# A minibinder against a Magnetococcus pentapeptide repeat protein

The target is a pentapeptide repeat protein from Magnetococcus.

Target sequence: MKERFESREALLEAHGKDGSLKDCELSFLDLSGLDLSGLDLSGSTISGTFLKGTNLTGCDLNSIFVQESDFAGAIMAKADMHNTFFQRTTLDKVNMDGCNLTHTRILLCDVIGATFRSANITVGDLQGSDLSQCDFTGATLERATIRDATIEGTIFHDCNLQGLDMRKTNLHDATYKNVQGAGALFYGKSPWDGQKTDEVDIDKKLPVFDGE

Starting binder sequence: MTDSEWLLGVTGNLVALAKAAGIPPEVIAEAERLLREAREVVRTYPDDEAVERALEIHSAIVRRIRDERNK

Predicted complex (target, then binder):
Amino acid sequence: MKERFESREALLEAHGKDGSLKDCELSFLDLSGLDLSGLDLSGSTISGTFLKGTNLTGCDLNSIFVQESDFAGAIMAKADMHNTFFQRTTLDKVNMDGCNLTHTRILLCDVIGATFRSANITVGDLQGSDLSQCDFTGATLERATIRDATIEGTIFHDCNLQGLDMRKTNLHDATYKNVQGAGALFYGKSPWDGQKTDEVDIDKKLPVFDGE
Amino acid sequence: MTDSEWLLGVTGNLVALAKAAGIPPEVIAEAERLLREAREVVRTYPDDEAVERALEIHSAIVRRIRDERNK
Repeated sequence: MKERFESREALLEAHGKDGSLKDCELSFLDLSGLDLSGLDLSGSTISGTFLKGTNLTGCDLNSIFVQESDFAGAIMAKADMHNTFFQRTTLDKVNMDGCNLTHTRILLCDVIGATFRSANITVGDLQGSDLSQCDFTGATLERATIRDATIEGTIFHDCNLQGLDMRKTNLHDATYKNVQGAGALFYGKSPWDGQKTDEVDIDKKLPVFDGE
Repeated sequence: MTDSEWLLGVTGNLVALAKAAGIPPEVIAEAERLLREAREVVRTYPDDEAVERALEIHSAIVRRIRDERNK
């Protein structure tokens, strides 16, 4: 049974700045604006919780489960976020620069204006999320998926997009520069820089791959 | 333990939390009905389909409790 807290004050009293929040029940709390940087929150569950502007820099967030929560403006730079799950959660303007986001799932989330500079999103699943105005400069999204995501104004500069599933996105709504795109999945012509590369695959014209 | 069984545990803990926090009994009864539906889903469907359906049930429970707390 996970340790749980009546309030943010109870959480801070029990664990303070030096405590561990590993495997905790963090649902229905208002943790906005707190400095939780460097703490271990791995394995915790977060439903219906506010973390607006919360400092989570360098946290261990491995295997957290997040649903119906609000992280707007949170600072999560360099956090370990591998195997995380987010659904129906606001991540607008969150700083995820330098994060380990391998095997992360960010599904049906608002992620407008968030940054993922130099993040590792290998085998990440961001499908169905609003990634408008996101900055992925220097990130790897190798074998990830952003299928059915919104990417208006999204920046893919200096990215590894090898094997990325970009189907059902409006590819030309984003910008691309210095992209490694071999094996990326999309409909139509390659959206980056007119390169003659193998990422423009004849198989992408076959309707059977995606049912569209 | 399968992912869908793990999710049942997460959802069960959420309902227990709401009950301990004094959420009205009619809201708890609704949440408990949804939790029973999630258990049936886990028994009925393959794990990947069960997880997808159980996630939507968990979300519905969260929203119901959140809506109550906002009043």

All structures and binding outcomes here are predictions from a modeled interface, not measurements.

## Helix 1 near target Phe28 and Arg4

The binder mutation p.Leu14Gln is predicted to impair binding severely. In the starting design, Leu14 rests against target Phe28; with glutamine, the binder cannot be placed reliably. A polar amide is probably a poor substitute for a hydrocarbon side chain beside this aromatic ring.

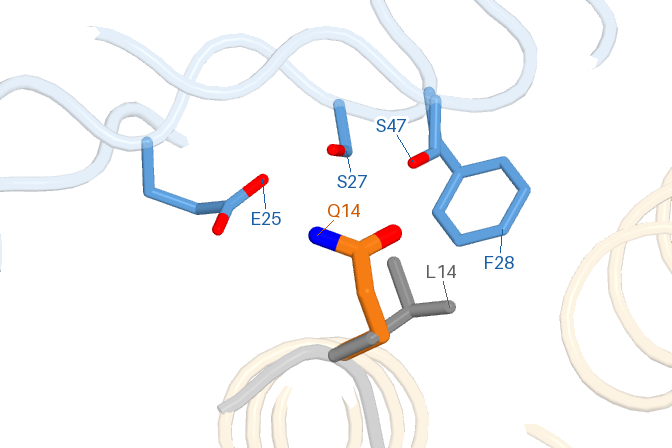
p.Leu14Gln overlaid on the earlier design's pose, with the old side chain gray, the new one orange, and target Glu25, Ser27, Phe28 and Ser47 blue. The close-ups each come from a single predicted structure, whose polar contacts are dashed; a bond that most other predictions lack is treated as absent in the text.

With p.Leu17Ile, predicted affinity is essentially unchanged. Binder Leu17 touches target Arg4, Glu25 and Ser27, and isoleucine, similar in size and hydrophobicity, keeps Arg4 and Glu25. The Ser27 contact appears dispensable. The starting design remains the running best.

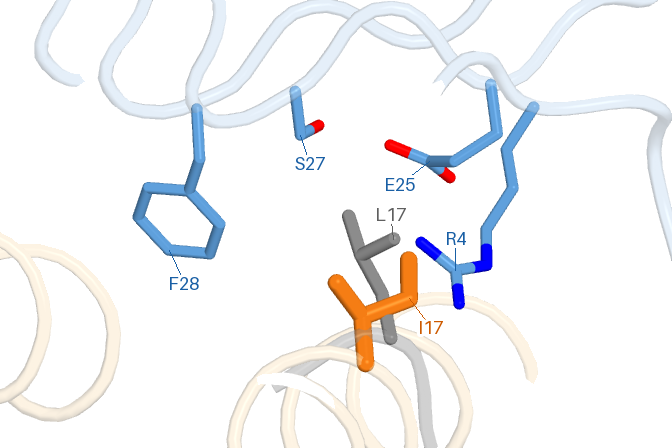
p.Leu17Ile beside target Arg4, Glu25, Ser27 and Phe28.

## Helix 3 around target Glu68

The combination of p.Leu7Met, p.Val62Ile and p.Arg63Asn is computed to be highly unfavorable. Originally, binder Leu7 meets target Phe65, Val62 sits among target Phe28, Ser47 and Glu68, and Arg63 forms a salt bridge with that glutamate. The variant has no dependable bound arrangement. Losing the charge pair may contribute, but the mutations' effects cannot be separated here.

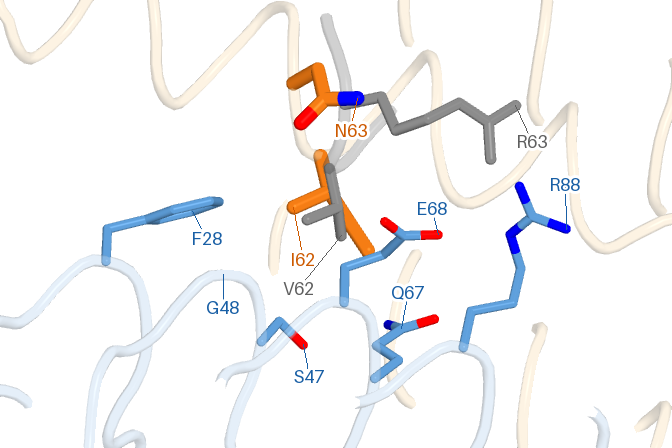
p.Val62Ile and p.Arg63Asn with target Phe28, Ser47, Glu68 and Arg88.

Predicted affinity falls steeply with p.Ser59Trp. Binder Ser59 makes a backbone hydrogen bond to target Gln67 and also hydrogen-bonds to target Glu68. With tryptophan, no convincing complex emerges, suggesting that its large ring does not fit this close polar site.

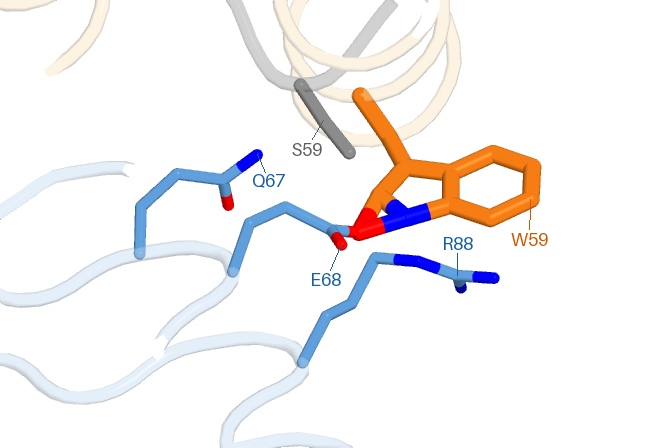
p.Ser59Trp facing target Gln67, Glu68 and Arg88.

Together, p.Asn13His, p.Ser59His and p.Val62Phe are predicted to impair binding greatly. Binder Asn13 only grazes target Glu25, whereas His13 hydrogen-bonds to it and touches target Lys2. His59 bonds to target Glu68 and Arg88 but lacks serine's backbone bond, and Phe62 adds target Gln67 to valine's partners. Meanwhile, binder Val10, Leu14 and Leu17 lose target Thr45, Phe28 and Arg4, respectively. The larger side chains may gain local contacts at the cost of seating helix 1 properly.

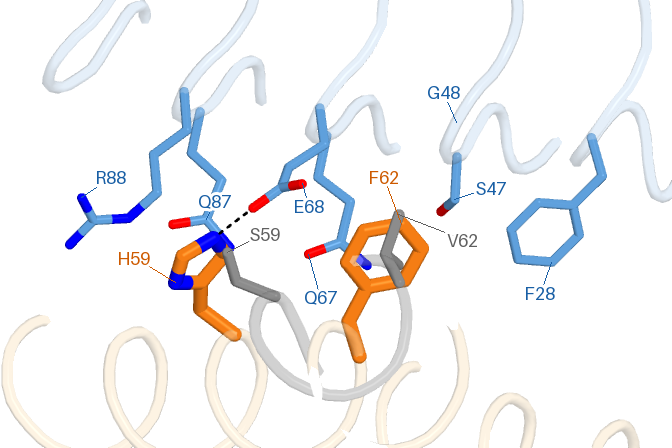
p.Val62Phe and p.Ser59His among target Phe28, Ser47, Gln67, Glu68 and Arg88.

## Both helices along the target's loops

For p.Leu17Tyr, predicted affinity falls. The binder's tyrosine keeps target Arg4 and reaches Phe28, but gives up leucine's contacts with target Glu25 and Ser27. A long, flat ring seems to suit this spot less well than a compact aliphatic group.

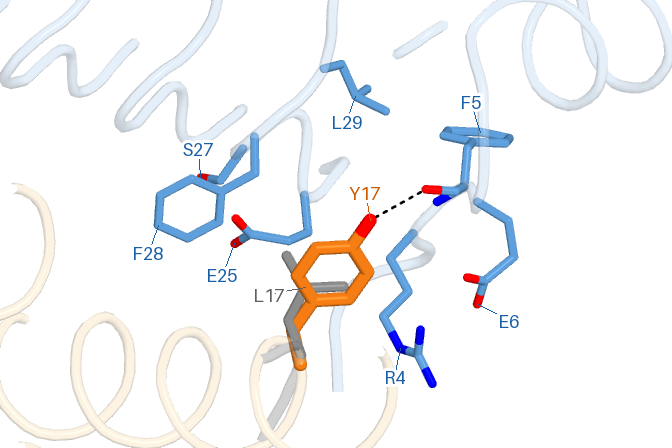
p.Leu17Tyr near target Arg4, Glu25, Ser27 and Phe28.

On its own, p.Arg63Gln is computed to be strongly unfavorable. Neutral glutamine cannot reproduce binder Arg63's salt bridge to target Glu68, and the binder's placement becomes uncertain. That attraction apparently outweighs any repulsion between Arg63 and nearby target Arg88.

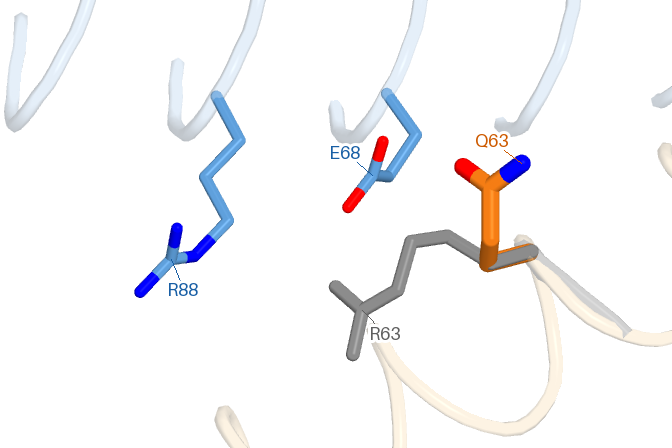
p.Arg63Gln superimposed on the earlier design's pose, with target Glu68 and Arg88.

A variant carrying p.Leu14Asp, p.Ser59Ile and p.Ile65Leu is predicted to impair binding drastically. Binder Leu14 and Ile65 originally lean on target Phe28, while Ser59 bonds to target Gln67 and Glu68; the variant yields no trustworthy complex. A charge beside the aromatic ring and the loss of serine's hydroxyl are both plausible costs, though neither is isolated.

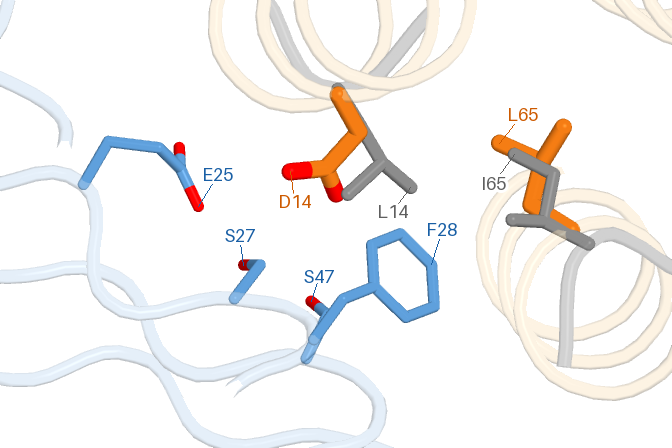
p.Leu14Asp and p.Ile65Leu overlaid on the earlier design's pose, with target Glu25, Ser27, Phe28 and Ser47.

With p.Asn13Asp, predicted affinity rises. Binder Asn13 merely brushes target Glu25, aspartate makes no lasting contact, and binder Leu17 loses target Ser27. These contacts do not explain the gain. The variant becomes the running best, so Asp13 is carried forward.

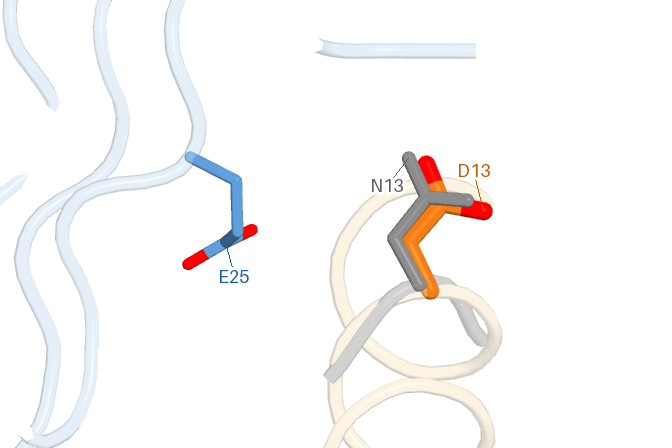
p.Asn13Asp and target Glu25.

The mutation p.Ala20Glu is computed to be about neutral. Binder Ala20 scarcely reaches target Arg4, while glutamate forms a salt bridge with it. The new pair may only repay the cost of shedding water and ordering flexible side chains. Ala20 is retained.

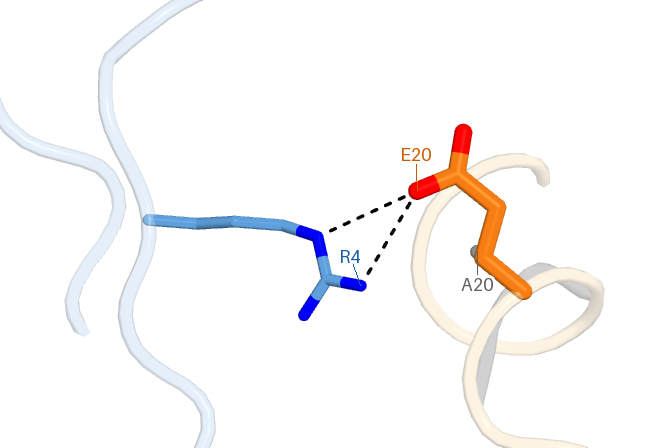
p.Ala20Glu and target Arg4.

## The strands around target Phe65 and Gln67

The substitution p.His58Ser is predicted to improve binding. Binder His58 hydrogen-bonds to target Ser47 and lies against Phe65 and Gln67; serine instead hydrogen-bonds to Gln67, and the binder shifts. Binder Asp3 gains target Phe85 and a salt bridge to Arg105, and binder Trp6 reaches target Ser63. In exchange, binder Leu55 loses target Phe65 and its backbone bond to Gln67, and binder Glu56 loses its salt bridge to target Arg88. The smaller residue may let the helices settle more comfortably. Ser58 joins Asp13 in the running best.

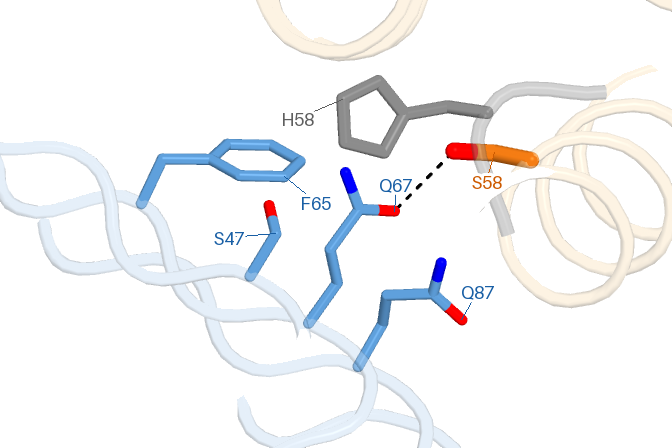
p.His58Ser with target Ser47, Phe65, Gln67 and Gln87.

Predicted affinity holds roughly steady with p.Val10Ile. Binder Val10 touches target Thr45 and Phe65, whereas isoleucine keeps only Phe65. Other changes may offset one another: for example, binder Leu55 regains target Phe65, while binder Trp6 loses target Ser63 and Ile64. The running best keeps valine.

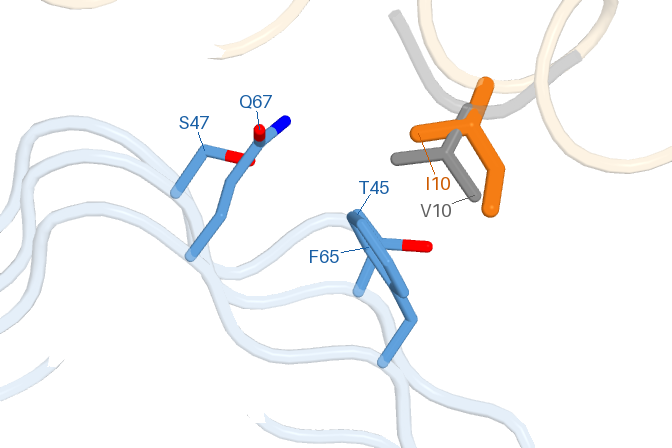
p.Val10Ile beside target Thr45, Ser47, Phe65 and Gln67.

## The target's N-terminus and Phe28

Introducing p.Leu17Arg makes predicted affinity fall sharply. The binder's arginine retains leucine's contacts with target Arg4 and Glu25, and adds a salt bridge to Glu25, contact with Met1 and a hydrogen bond to the Lys2 backbone. It also brings positive charge close to target Arg4. Repulsion and the cost of partly burying a charge may outweigh the added bonds.

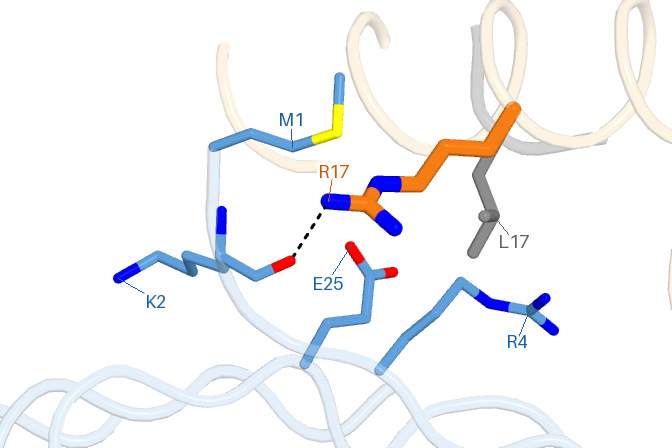
p.Leu17Arg among target Met1, Lys2, Arg4 and Glu25.

Combining p.Leu17Ile, p.Arg66Leu and p.Asn70Arg is computed to be favorable. Binder Ile17 keeps target Arg4 and Glu25 and adds Met1. Leu66 gives up arginine's salt bridge and hydrogen bond to target Glu68, but stays against target Phe28 and reaches Gly48. Binder position 70 has no persistent contact before or after. Elsewhere, binder Trp6 trades target Ser63 for Thr45, binder Asp13 and Leu55 gain target Met1 and Phe65, respectively, and binder Asp3 loses target Phe85 and Arg105.

Leucine plausibly suits the nonpolar surface at target Phe28. However, the neutral result for p.Leu17Ile alone comes from a different background, and no single mutation can be credited. All three enter the running best.

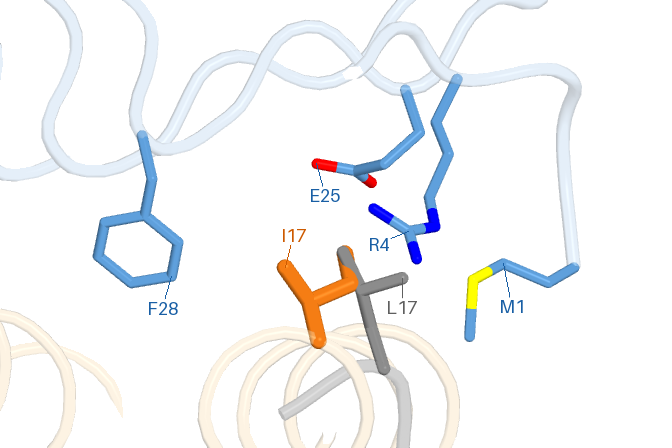
p.Leu17Ile with target Met1, Arg4, Glu25 and Phe28.

## Helix 3 from target Phe85 to Glu68

A large fall in predicted affinity follows p.Leu55Phe. Binder Leu55 spans target Phe65, Phe85 and Gln87, but phenylalanine misses Phe65. Binder Glu56 also loses its hydrogen bond to target Gln87, and binder Ser59 its backbone bond to target Gln67. Although hydrophobic, the rigid ring probably disturbs the fit of this stretch of helix.

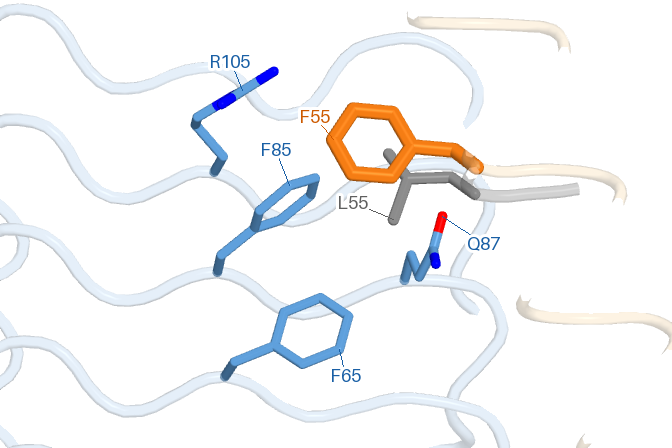
p.Leu55Phe near target Phe65, Phe85, Gln87 and Arg105.

The variant with p.Arg63Ile is predicted to impair binding severely. Isoleucine still touches target Glu68 but cannot form arginine's salt bridge. Binder Glu56 also loses its bonds to target Gln87 and Arg88, and binder Val62 loses target Gln67. Together with the glutamine result, this suggests that position 63 needs positive charge as well as contact.

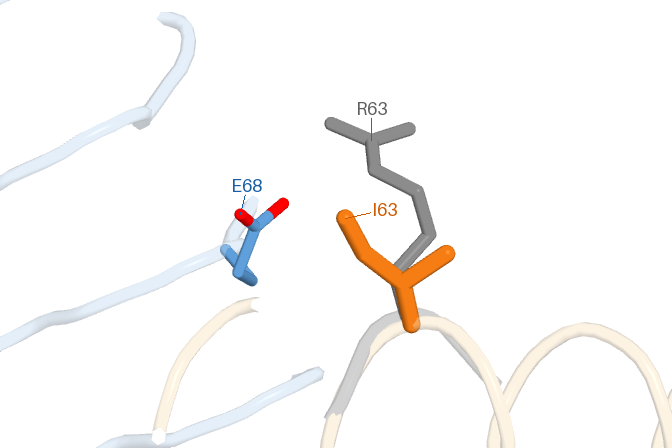
p.Arg63Ile and target Glu68.

## The whole interface

The overall best design carries p.Asn13Asp, p.Leu17Ile, p.His58Ser, p.Arg66Leu and p.Asn70Arg. Its predicted affinity is far above that of the start, and its interface is modeled with confidence.

Final binder sequence: MTDSEWLLGVTGDLVAIAKAAGIPPEVIAEAERLLREAREVVRTYPDDEAVERALEISSAIVRRILDERRK

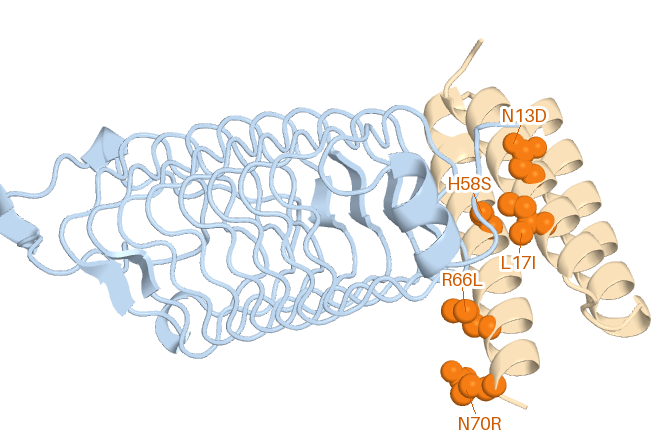
The final complex, with the target pale blue, the binder pale orange, and side chains that differ from the start as orange spheres.

The predictions favor a binder that covers the target's aromatic residues with mostly aliphatic side chains. Binder Leu14, Val62, Ile65 and Leu66 surround target Phe28, whose backbone accepts a hydrogen bond from binder Arg69. Binder Trp6, Leu7, Val10 and Leu55 cover target Phe65. Position 17 accepts leucine or isoleucine, and position 10 valine or isoleucine.

Around target Gln67 and Glu68, the predictions favor small polar serines at binder positions 58 and 59, with Arg63 supplying a salt bridge; binder Glu56 pairs with target Arg88 nearby. Aspartate is preferred to asparagine at binder position 13, for unclear reasons.

They disfavor a polar residue at binder position 14, tyrosine or arginine at 17, phenylalanine at 55, bulk at 59 and loss of the charge at 63. An added salt bridge or hydrogen bond does not by itself raise predicted affinity, so each is best judged alongside neighboring charges and the fit of both helices.